# Designing a minibinder for an Asp23/Gls24 family protein

The target is an Asp23/Gls24 family envelope stress response protein from Bacillota.

Target sequence: MEDKANIGSIKIANEVIAIIASLAATEVDGVSGMSGGVGSGIAEMLGHKKGVKVEASESECVVELTVIIDYGYAIPDVAEGIQENVKDAIESMTGLDVEEVNIHVQGVHFANEDNEQESVEETGLN

Starting binder sequence: SDEREAKALVRSILAALRYRGMPDHVVEGFLRRLDAAPEYEIYSILMSIIREFKRILREEAAQ

The predicted pose of the binder on its target:
């Protein structure tokens, strides 16, 4: 008799968590994109040189995100929004407990041109 | 190669969402779309998957 594997637990690779985190971050108003990423869908999905670092254990994870913020947005408010949305997305989609979402703002994007601007350090939540 | 990796990741995401309550018929629909998809559609399919799961969660909360 062959046994069927039931869905009782699912091991989620760090790359999957990183993609979920990056997508959730880019949904937040004021986020221009992930650091090092050009708006290339597959390249962003595969996590090559995106600004996401994941450390996960059996039941929890810590996520670091490096982002570019659109000009005209309050960086602390955007960072808080990222933290909330990323935590919610990871927990709802994977069931992992998110210990921390750390945000590094690498620069600011202007509507016409890509410009570099550095301003705000990480904001811890939970 | 990148196409194959991207599709594998989207399948893993669908499996996690199925476990978290995405209906089987919705998952199967997305899997069929993904199987037939050219590389340039994979990202948009993933965005549709995420959007649909969020819609389902919102419908459950909105009694």
């Amino acid at each position: 008799m062959e046994d069927k594997a039931n869905i009782g637990s699912i091991k989620i690779a760090n790359e999957v968590i990183a993609i979920i985190a990056s997508l959730a971050a880019t949904e937040v108003d004021g986020v221009s994109g992930m650091s090092g990423g050009v708006g290339s869908g597959i390249a962003e999905m595969l996590g090559h040189k995106k600004g996401v670092k994941v450390e996960a254990s059996e039941s929890e994870c810590v996520v670091e995100l490096t982002v570019i913020i659109d000009y005209g947005y309050a960086i602390p408010d955007v960072a808080e929004g990222i933290q909330e949305n990323v935590k919610d997305a990871i927990e709802s989609m994977t069931g992992l407990d998110v210990e921390e979402v750390n945000i590094h703002v690498q620069g600011v994007h202007f509507a016409n041109e890509d410009n570099e601007q550095e301003s705000v350090e990480e904001t811890g939540l939970n | 190669s990148d196409e194959r990796e991207a599709k594998a990741l989207v399948r893993s995401i669908l499996a996690a969402l199925r476990y978290r309550g995405m209906p089987d018929h919705v998952v199967e629909g997305f899997l069929r779309r993904l199987d037939a998809a050219p590389e340039y559609e994979i990202y948009s399919i993933l965005m549709s998957i995420i959007r649909e799961f969020k819609r389902i969660l919102r419908e459950e909360a909105a009694q």

All structures and binding changes described here are computed predictions, not laboratory measurements.

## Binder helix 1 along the target

Is the interaction with the target likely to be reinforced by the binder swaps Leu9His/Arg20Lys? No, it is predicted to be undermined. In the starting design, binder Leu9 rests against target Ile19, and binder Arg20 against target Met93. The variant cannot be placed reliably on the target, so its contacts are unknown, although polar histidine may be a poor partner for isoleucine. The starting design remains the parent sequence, the best so far and the basis for the next trial.

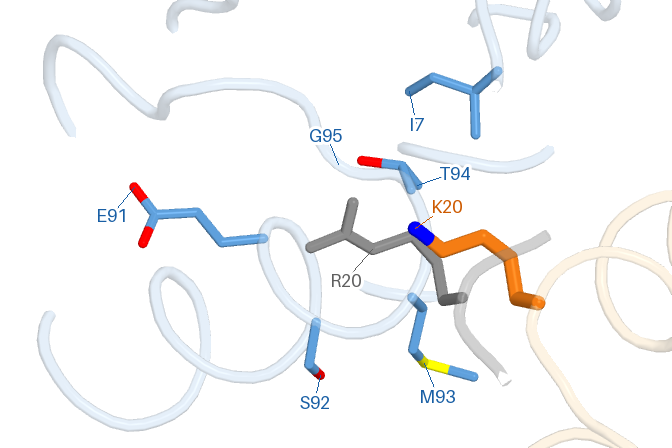
Binder Arg20Lys near target Ser92, Met93 and Thr94, with the old side chain in gray, the new one in orange and target residues in blue. These views use one predicted model apiece and draw its polar contacts as dashes; only those that persist from model to model count as bonds in the text.

Does Leu9Glu/Arg20Pro impair binding to the target? Yes, predicted binding is impaired. Again, no dependable bound arrangement emerges. Glutamate would bring a charge toward hydrophobic target Ile19, while proline would remove the long side chain beside target Met93 and could distort the binder's helix. Either swap might be responsible, and neither is kept.

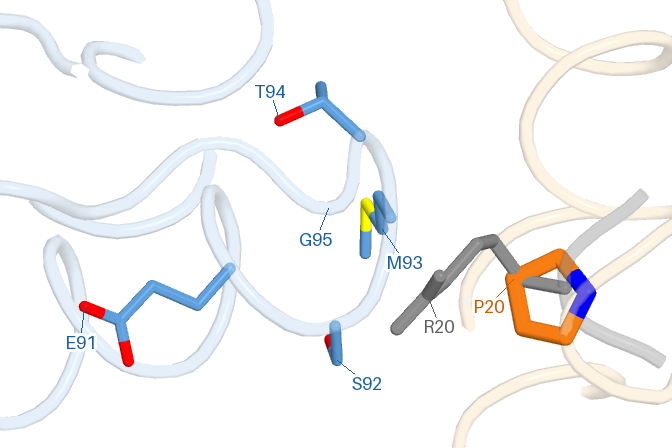
Binder Arg20Pro, with the variant laid onto the earlier design's pose, near target Ser92, Met93 and Thr94.

What does Ser12Val/Tyr19His do to affinity for the target? It leaves predicted affinity about where it was. Binder Ser12 only grazes target Val16, whereas valine settles against target Ile12. Neither tyrosine nor histidine at binder position 19 makes a steady contact. The added hydrophobic contact brings no evident benefit in this pair, and the parent sequence stays.

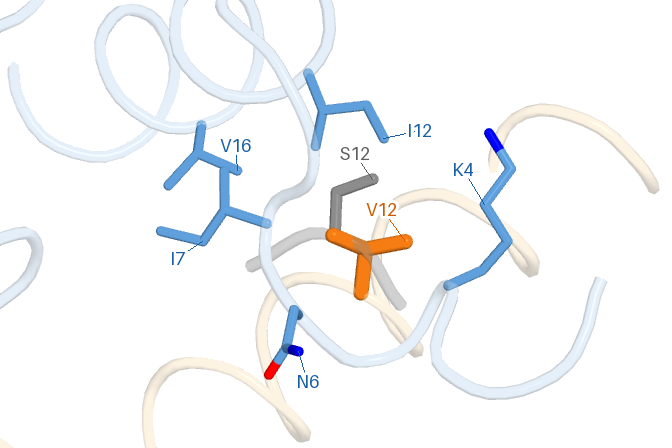
Binder Ser12Val beside target Ile12 and Val16.

## The surface around target Leu23 and Met93

Tighter or looser binding after Ala16Leu/Ile50Phe? Much tighter, in the prediction. Binder Ala16 hardly reaches target Met93, but leucine lies against both Met93 and Thr94. On binder helix 3, Phe50 keeps isoleucine's contacts with target Leu23 and Met93 and adds Ala24, Glu27 and Ala89. Elsewhere, binder Glu5 picks up target Leu46, and binder Tyr43 picks up target Ser40.

The target's small alanines plausibly leave a hollow that a broad ring can fill, although this trial cannot divide the credit between the swaps. Both are carried forward in the new parent sequence.

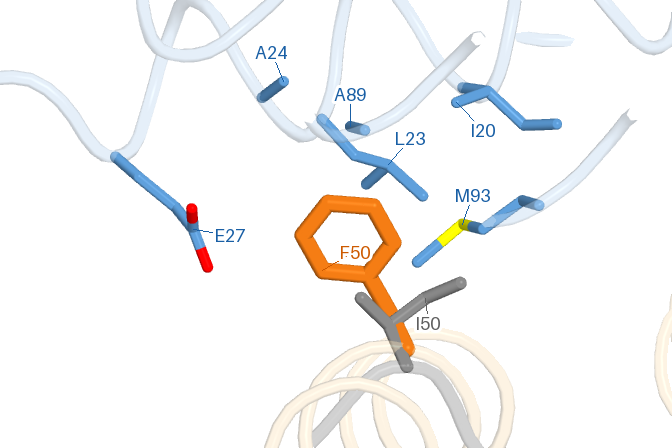
Binder Ile50Phe among target Leu23, Ala24, Glu27, Ala89 and Met93.

Could Phe50Ala/Leu57Phe give the binder a tighter hold on the target? No, the modelled hold is far looser. Alanine at binder position 50 gives up the ring's contacts, leaving only a faint touch on target Leu23. Binder Phe57 meets target Ser92 more fully than leucine does, but a ring against this small polar residue apparently cannot make up for the emptied hollow. The parent sequence is retained.

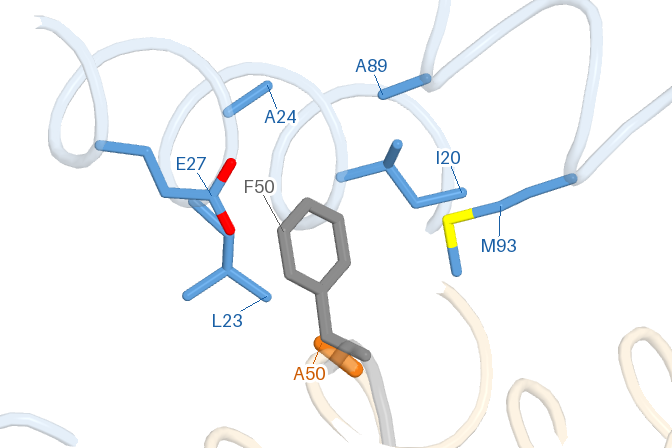
Binder Phe50Ala among target Leu23, Ala24, Glu27, Ala89 and Met93.

Up, down or flat: how does Glu39Phe/Leu46Val affect binding? Predicted binding goes down. Binder position 39 contacts target Ile42 with either side chain. Binder Leu46 spans target Leu23 and Met45, while the shorter valine reaches only Met45. Binder Arg20 also loses a hydrogen bond to the backbone of target Ser92. Valine's shorter reach and lower preference for helices may contribute, but its effect is not isolated. Both swaps are dropped.

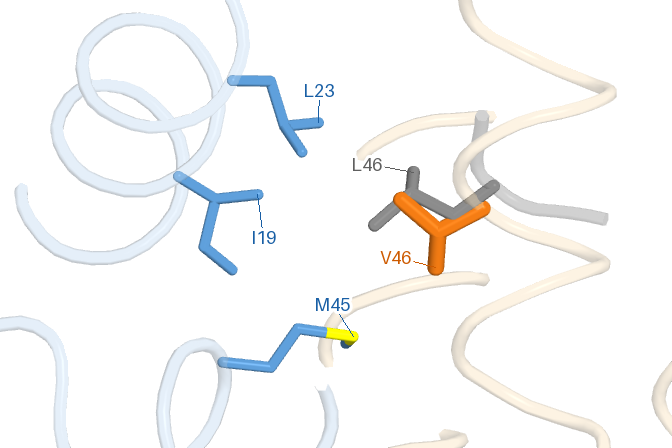
Binder Leu46Val beside target Ile19, Leu23 and Met45.

Is Glu39Phe/Phe50Gly likely to reinforce the interaction? No, it is predicted to undermine it severely. In the parent sequence, binder Glu39 meets target Ile42 and binder Phe50 sits between target Leu23 and Met93, but the variant has no trustworthy placement. The previous trial shares Glu39Phe and suffers less, which points toward the glycine: it removes the ring and can make a helix less stable. Neither swap is kept.

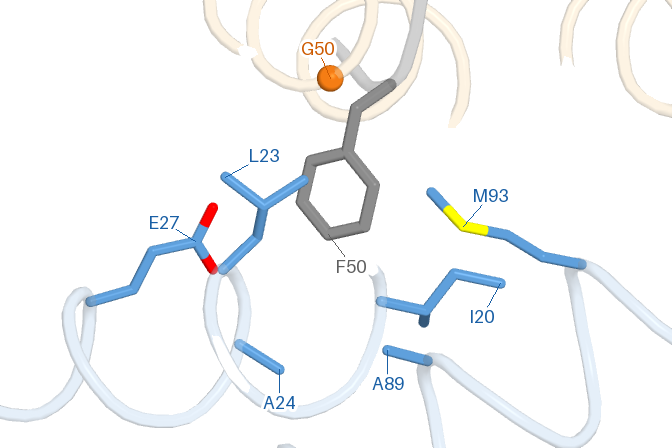
Binder Phe50Gly with target Leu23, Ala24, Glu27, Ala89 and Met93.

## Around target Ile19, Ile42 and Met45

Does Asp2Val/Leu9Trp impair binding? Yes, computed binding is impaired. Binder Val2 keeps aspartate's contact with target Leu46 and adds target Ile42. Binder Trp9 keeps leucine's contacts with target Glu15 and Ile19 and spreads to Ala13, Val16 and Met45. These wider contacts do not explain the loss; perhaps the bulky ring fits awkwardly. Touching more of the target is no guarantee of improvement, and the parent sequence stands.

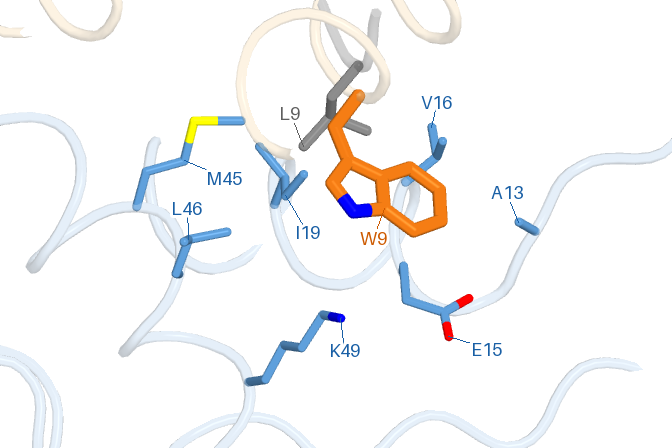
Binder Leu9Trp among target Ala13, Glu15, Val16, Ile19 and Met45.

What does Ile42Asn/Phe53Leu do to affinity? It reduces predicted affinity. Binder Asn42 still meets the target's own Ile42, but now offers it a polar amide, and binder Leu53 only skims target Met93, where phenylalanine makes full contact. Either swap could weaken hydrophobic packing. Contacts also shift elsewhere: binder Ile13 and Phe50 gain target Ile20, for example, while binder Arg20 loses target Met93. The pair is set aside.

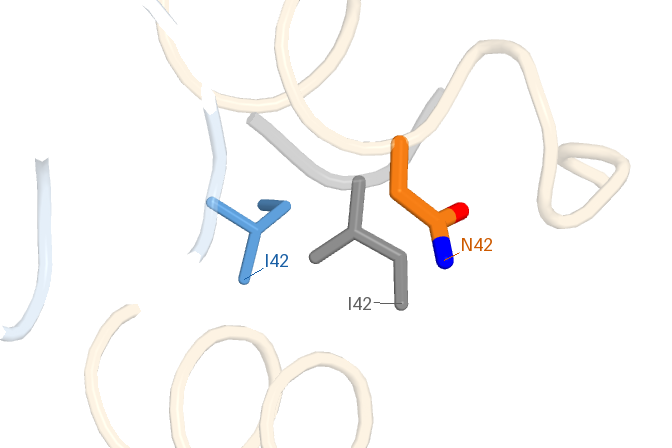
Binder Ile42Asn opposite target Ile42.

Tighter or looser after Tyr43Gln/Leu57Gln? Neither, really, according to the prediction. Binder Tyr43 contacts target Leu23, Ser40 and Met45, of which glutamine keeps only Met45. Binder position 57 just brushes target Ser92 before and after, and binder Tyr19 loses target Ile7. This parent sequence seems to tolerate a neutral polar side chain at both swapped sites, but it continues unchanged.

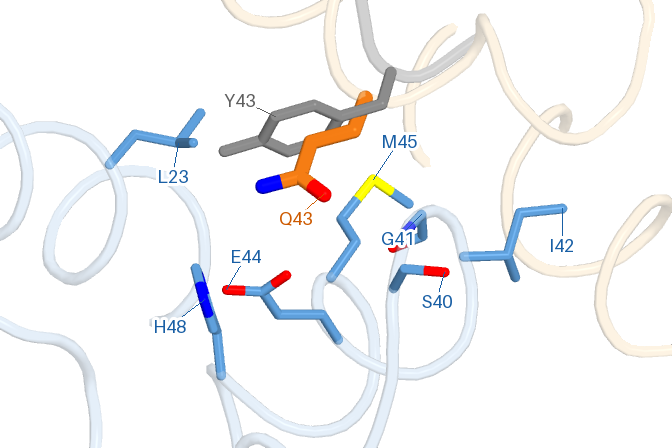
Binder Tyr43Gln near target Leu23, Ser40 and Met45.

Could Glu5Gly/Leu9Phe tighten the binder's hold? No, a far looser hold is expected. Binder Gly5 loses glutamate's contact with target Leu46. Binder Phe9 keeps target Glu15 and Ile19 and adds Val16 and Leu46, while binder Tyr43 loses target Ser40. Glycine may destabilize helix 1, and the ring may fit poorly where leucine sits, as suspected for tryptophan. The trial cannot separate these effects, and both swaps are discarded.

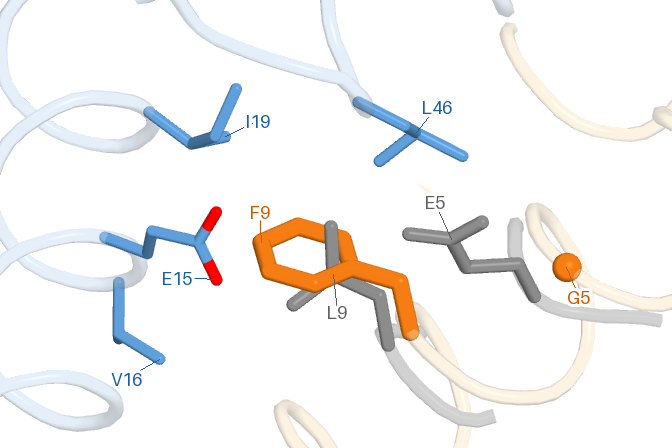
Binder Glu5Gly/Leu9Phe beside target Glu15, Val16, Ile19 and Leu46.

## The interface ends, near target Thr94 and Leu46

Does binding go up, go down or stay flat with Arg20Tyr/Tyr43Leu? It is predicted to go down sharply. Binder Arg20 lies along target Met93 and Thr94 and hydrogen-bonds to the Ser92 backbone; tyrosine loses that bond and makes only glancing contacts. Binder Leu43 keeps only target Met45. In addition, binder Leu16 loses target Met93 and Thr94, and binder Leu46 loses target Met45.

Glutamine at position 43 gives up the same contacts as leucine without evident cost, so suspicion falls mainly on Arg20Tyr. The parent sequence stays.

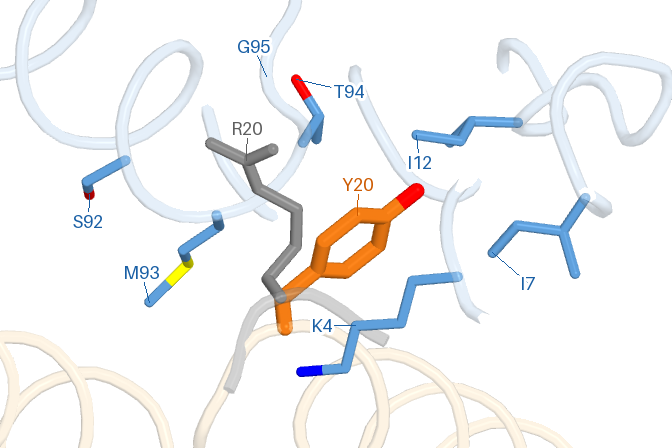
Binder Arg20Tyr near target Lys4, Ile7, Ser92, Met93 and Thr94.

Does Asp2Met/Ile13Val impair binding? No, it improves predicted binding. Binder Asp2 contacts only target Leu46, whereas methionine extends across target Ile42, Ala43 and Leu46. Binder position 13 stays in light contact with target Val16 and Ile19. Binder Tyr43 gains target Glu44 and a hydrogen bond to His48, and binder Leu46 gains target Ile19. Some contacts disappear, including binder Arg20's hydrogen bond, so that bond appears dispensable.

A flexible, nonpolar methionine plausibly suits this hydrophobic patch better than a charged aspartate, though Val13 may contribute too. Both swaps enter the parent sequence.

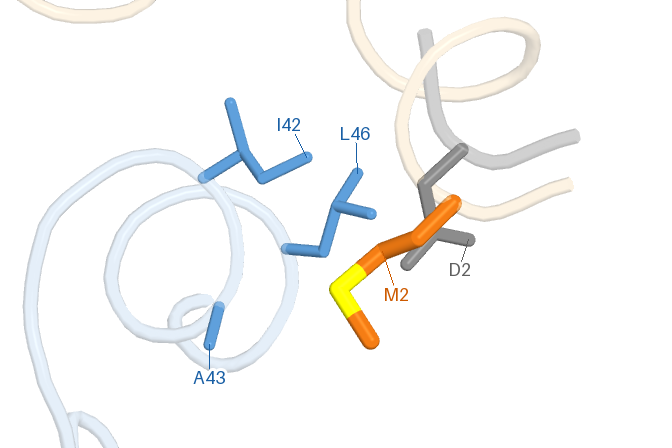
Binder Asp2Met beside target Ile42, Ala43 and Leu46.

## Binder helix 3 and its neighbours on helix 1

What does Met2Ser/Phe50His do to affinity? It greatly reduces modelled affinity. Binder Ser2 retains only a slight touch on target Leu46. Binder His50 contacts target Leu23 and hydrogen-bonds to Glu27, but gives up Ala24, Ala89 and Met93. Both swaps put polar groups on largely hydrophobic surfaces, and the new hydrogen bond apparently cannot repay the lost packing. Neither is kept.

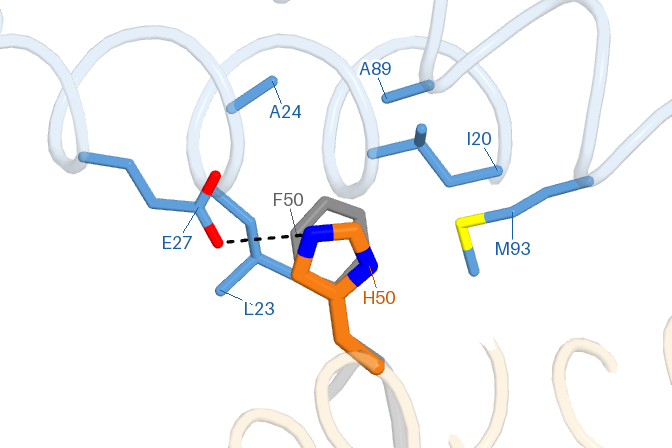
Binder Phe50His among target Leu23, Ala24, Glu27, Ala89 and Met93.

Tighter or looser binding after Glu39Tyr/Phe50Leu? Far looser, as modelled. Binder Tyr39 makes less contact with target Ile42 than glutamate does, and binder Leu50 keeps only target Leu23. Binder Met2, Ala6 and Leu9 also lose contacts. Leucine is hydrophobic, so the result suggests that size and shape matter at position 50 as well, although the tyrosine may share the blame. The parent sequence is unchanged.

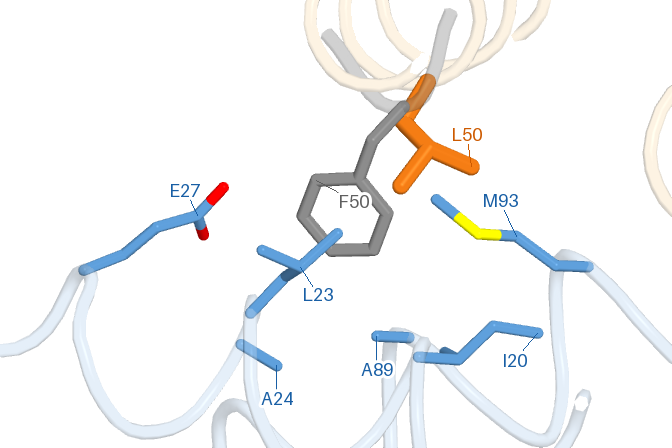
Binder Phe50Leu among target Leu23, Ala24, Glu27, Ala89 and Met93.

Could Leu14Ile/Glu39Ala give the binder a tighter hold? No, the predicted hold stays similar. Binder position 14 has no lasting target contact with either side chain. Binder Ala39 scarcely reaches target Ile42, which suggests that glutamate's fuller contact there contributes little. The swaps are not carried forward.

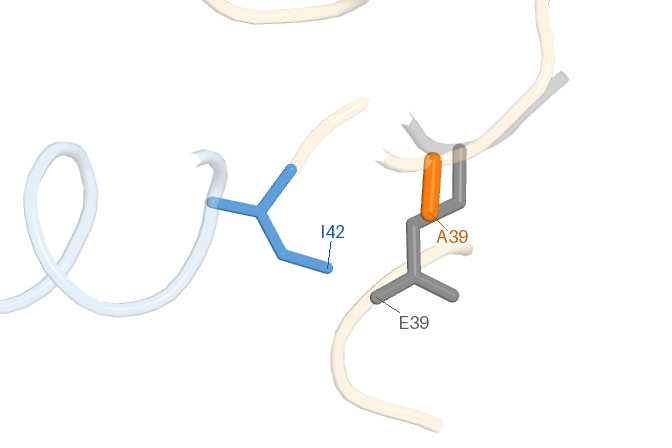
Binder Glu39Ala beside target Ile42.

Up, down or flat: how does Glu3Leu/Tyr43Lys affect binding? Down, in the prediction. Binder Leu3 sits against target Ile42, which glutamate only grazes. Binder Lys43 forms a salt bridge with target Glu44 but loses tyrosine's contacts with target Leu23, Gly41 and Met45 and its hydrogen bond to His48. Among other shifts, binder Ala6 and Leu9 lose target Met45.

Unlike the tolerated glutamine, lysine is charged and leaves Met45, which may explain the difference, though the partner swap and parent sequence also differ. Both swaps are dropped.

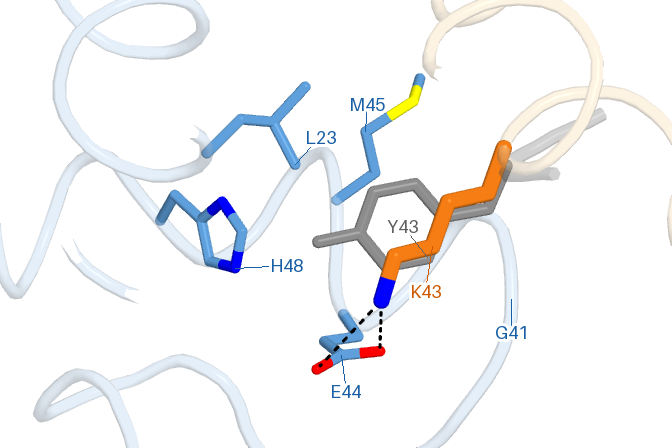
Binder Tyr43Lys among target Leu23, Gly41, Glu44, Met45 and His48.

## The whole interface

The best design of the series carries Asp2Met/Ile13Val/Ala16Leu/Ile50Phe. It is predicted to bind far better than the starting design, and its interface is modelled with confidence.

Final binder sequence: SMEREAKALVRSVLALLRYRGMPDHVVEGFLRRLDAAPEYEIYSILMSIFREFKRILREEAAQ

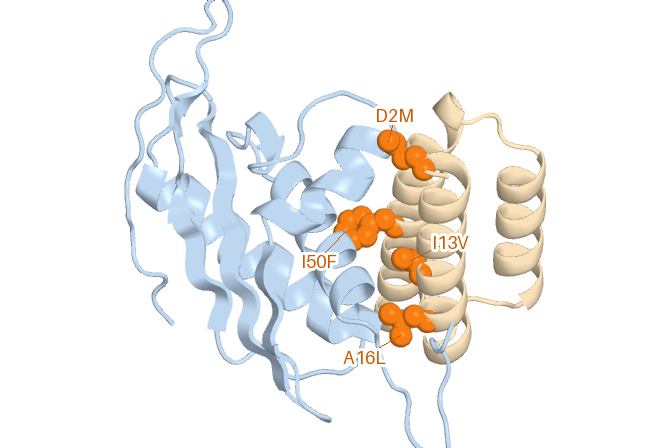
The whole final complex, with the target in pale blue, the binder in pale orange and side chains that differ from the start as orange spheres.

The predictions favor a mostly hydrophobic face across binder helices 1 and 3, though paired swaps make each single-position preference an inference. The clearest is phenylalanine at binder position 50, against target Leu23, Ala24, Glu27, Ala89 and Met93. Every variant replacing it with alanine, glycine, histidine or leucine fares far worse. Nearby, the favored binder has Leu16 and the long Arg20 at target Thr94, Leu17 and Phe53 at target Met93, and Lys54 in a salt bridge with target Glu27.

Across the rest of the face, the predictions favor leucines at binder positions 9 and 46 against target Ile19 and Met45, a nonpolar binder Ile42, and a flexible hydrophobic Met2 over target Ile42, Ala43 and Leu46. Binder position 43 suits tyrosine and appears to tolerate glutamine, while position 39 can shrink to alanine.

They argue against polar or aromatic replacements for binder Leu9, glycine or proline in the contacting helices, and trading broad hydrophobic packing for a hydrogen bond or salt bridge.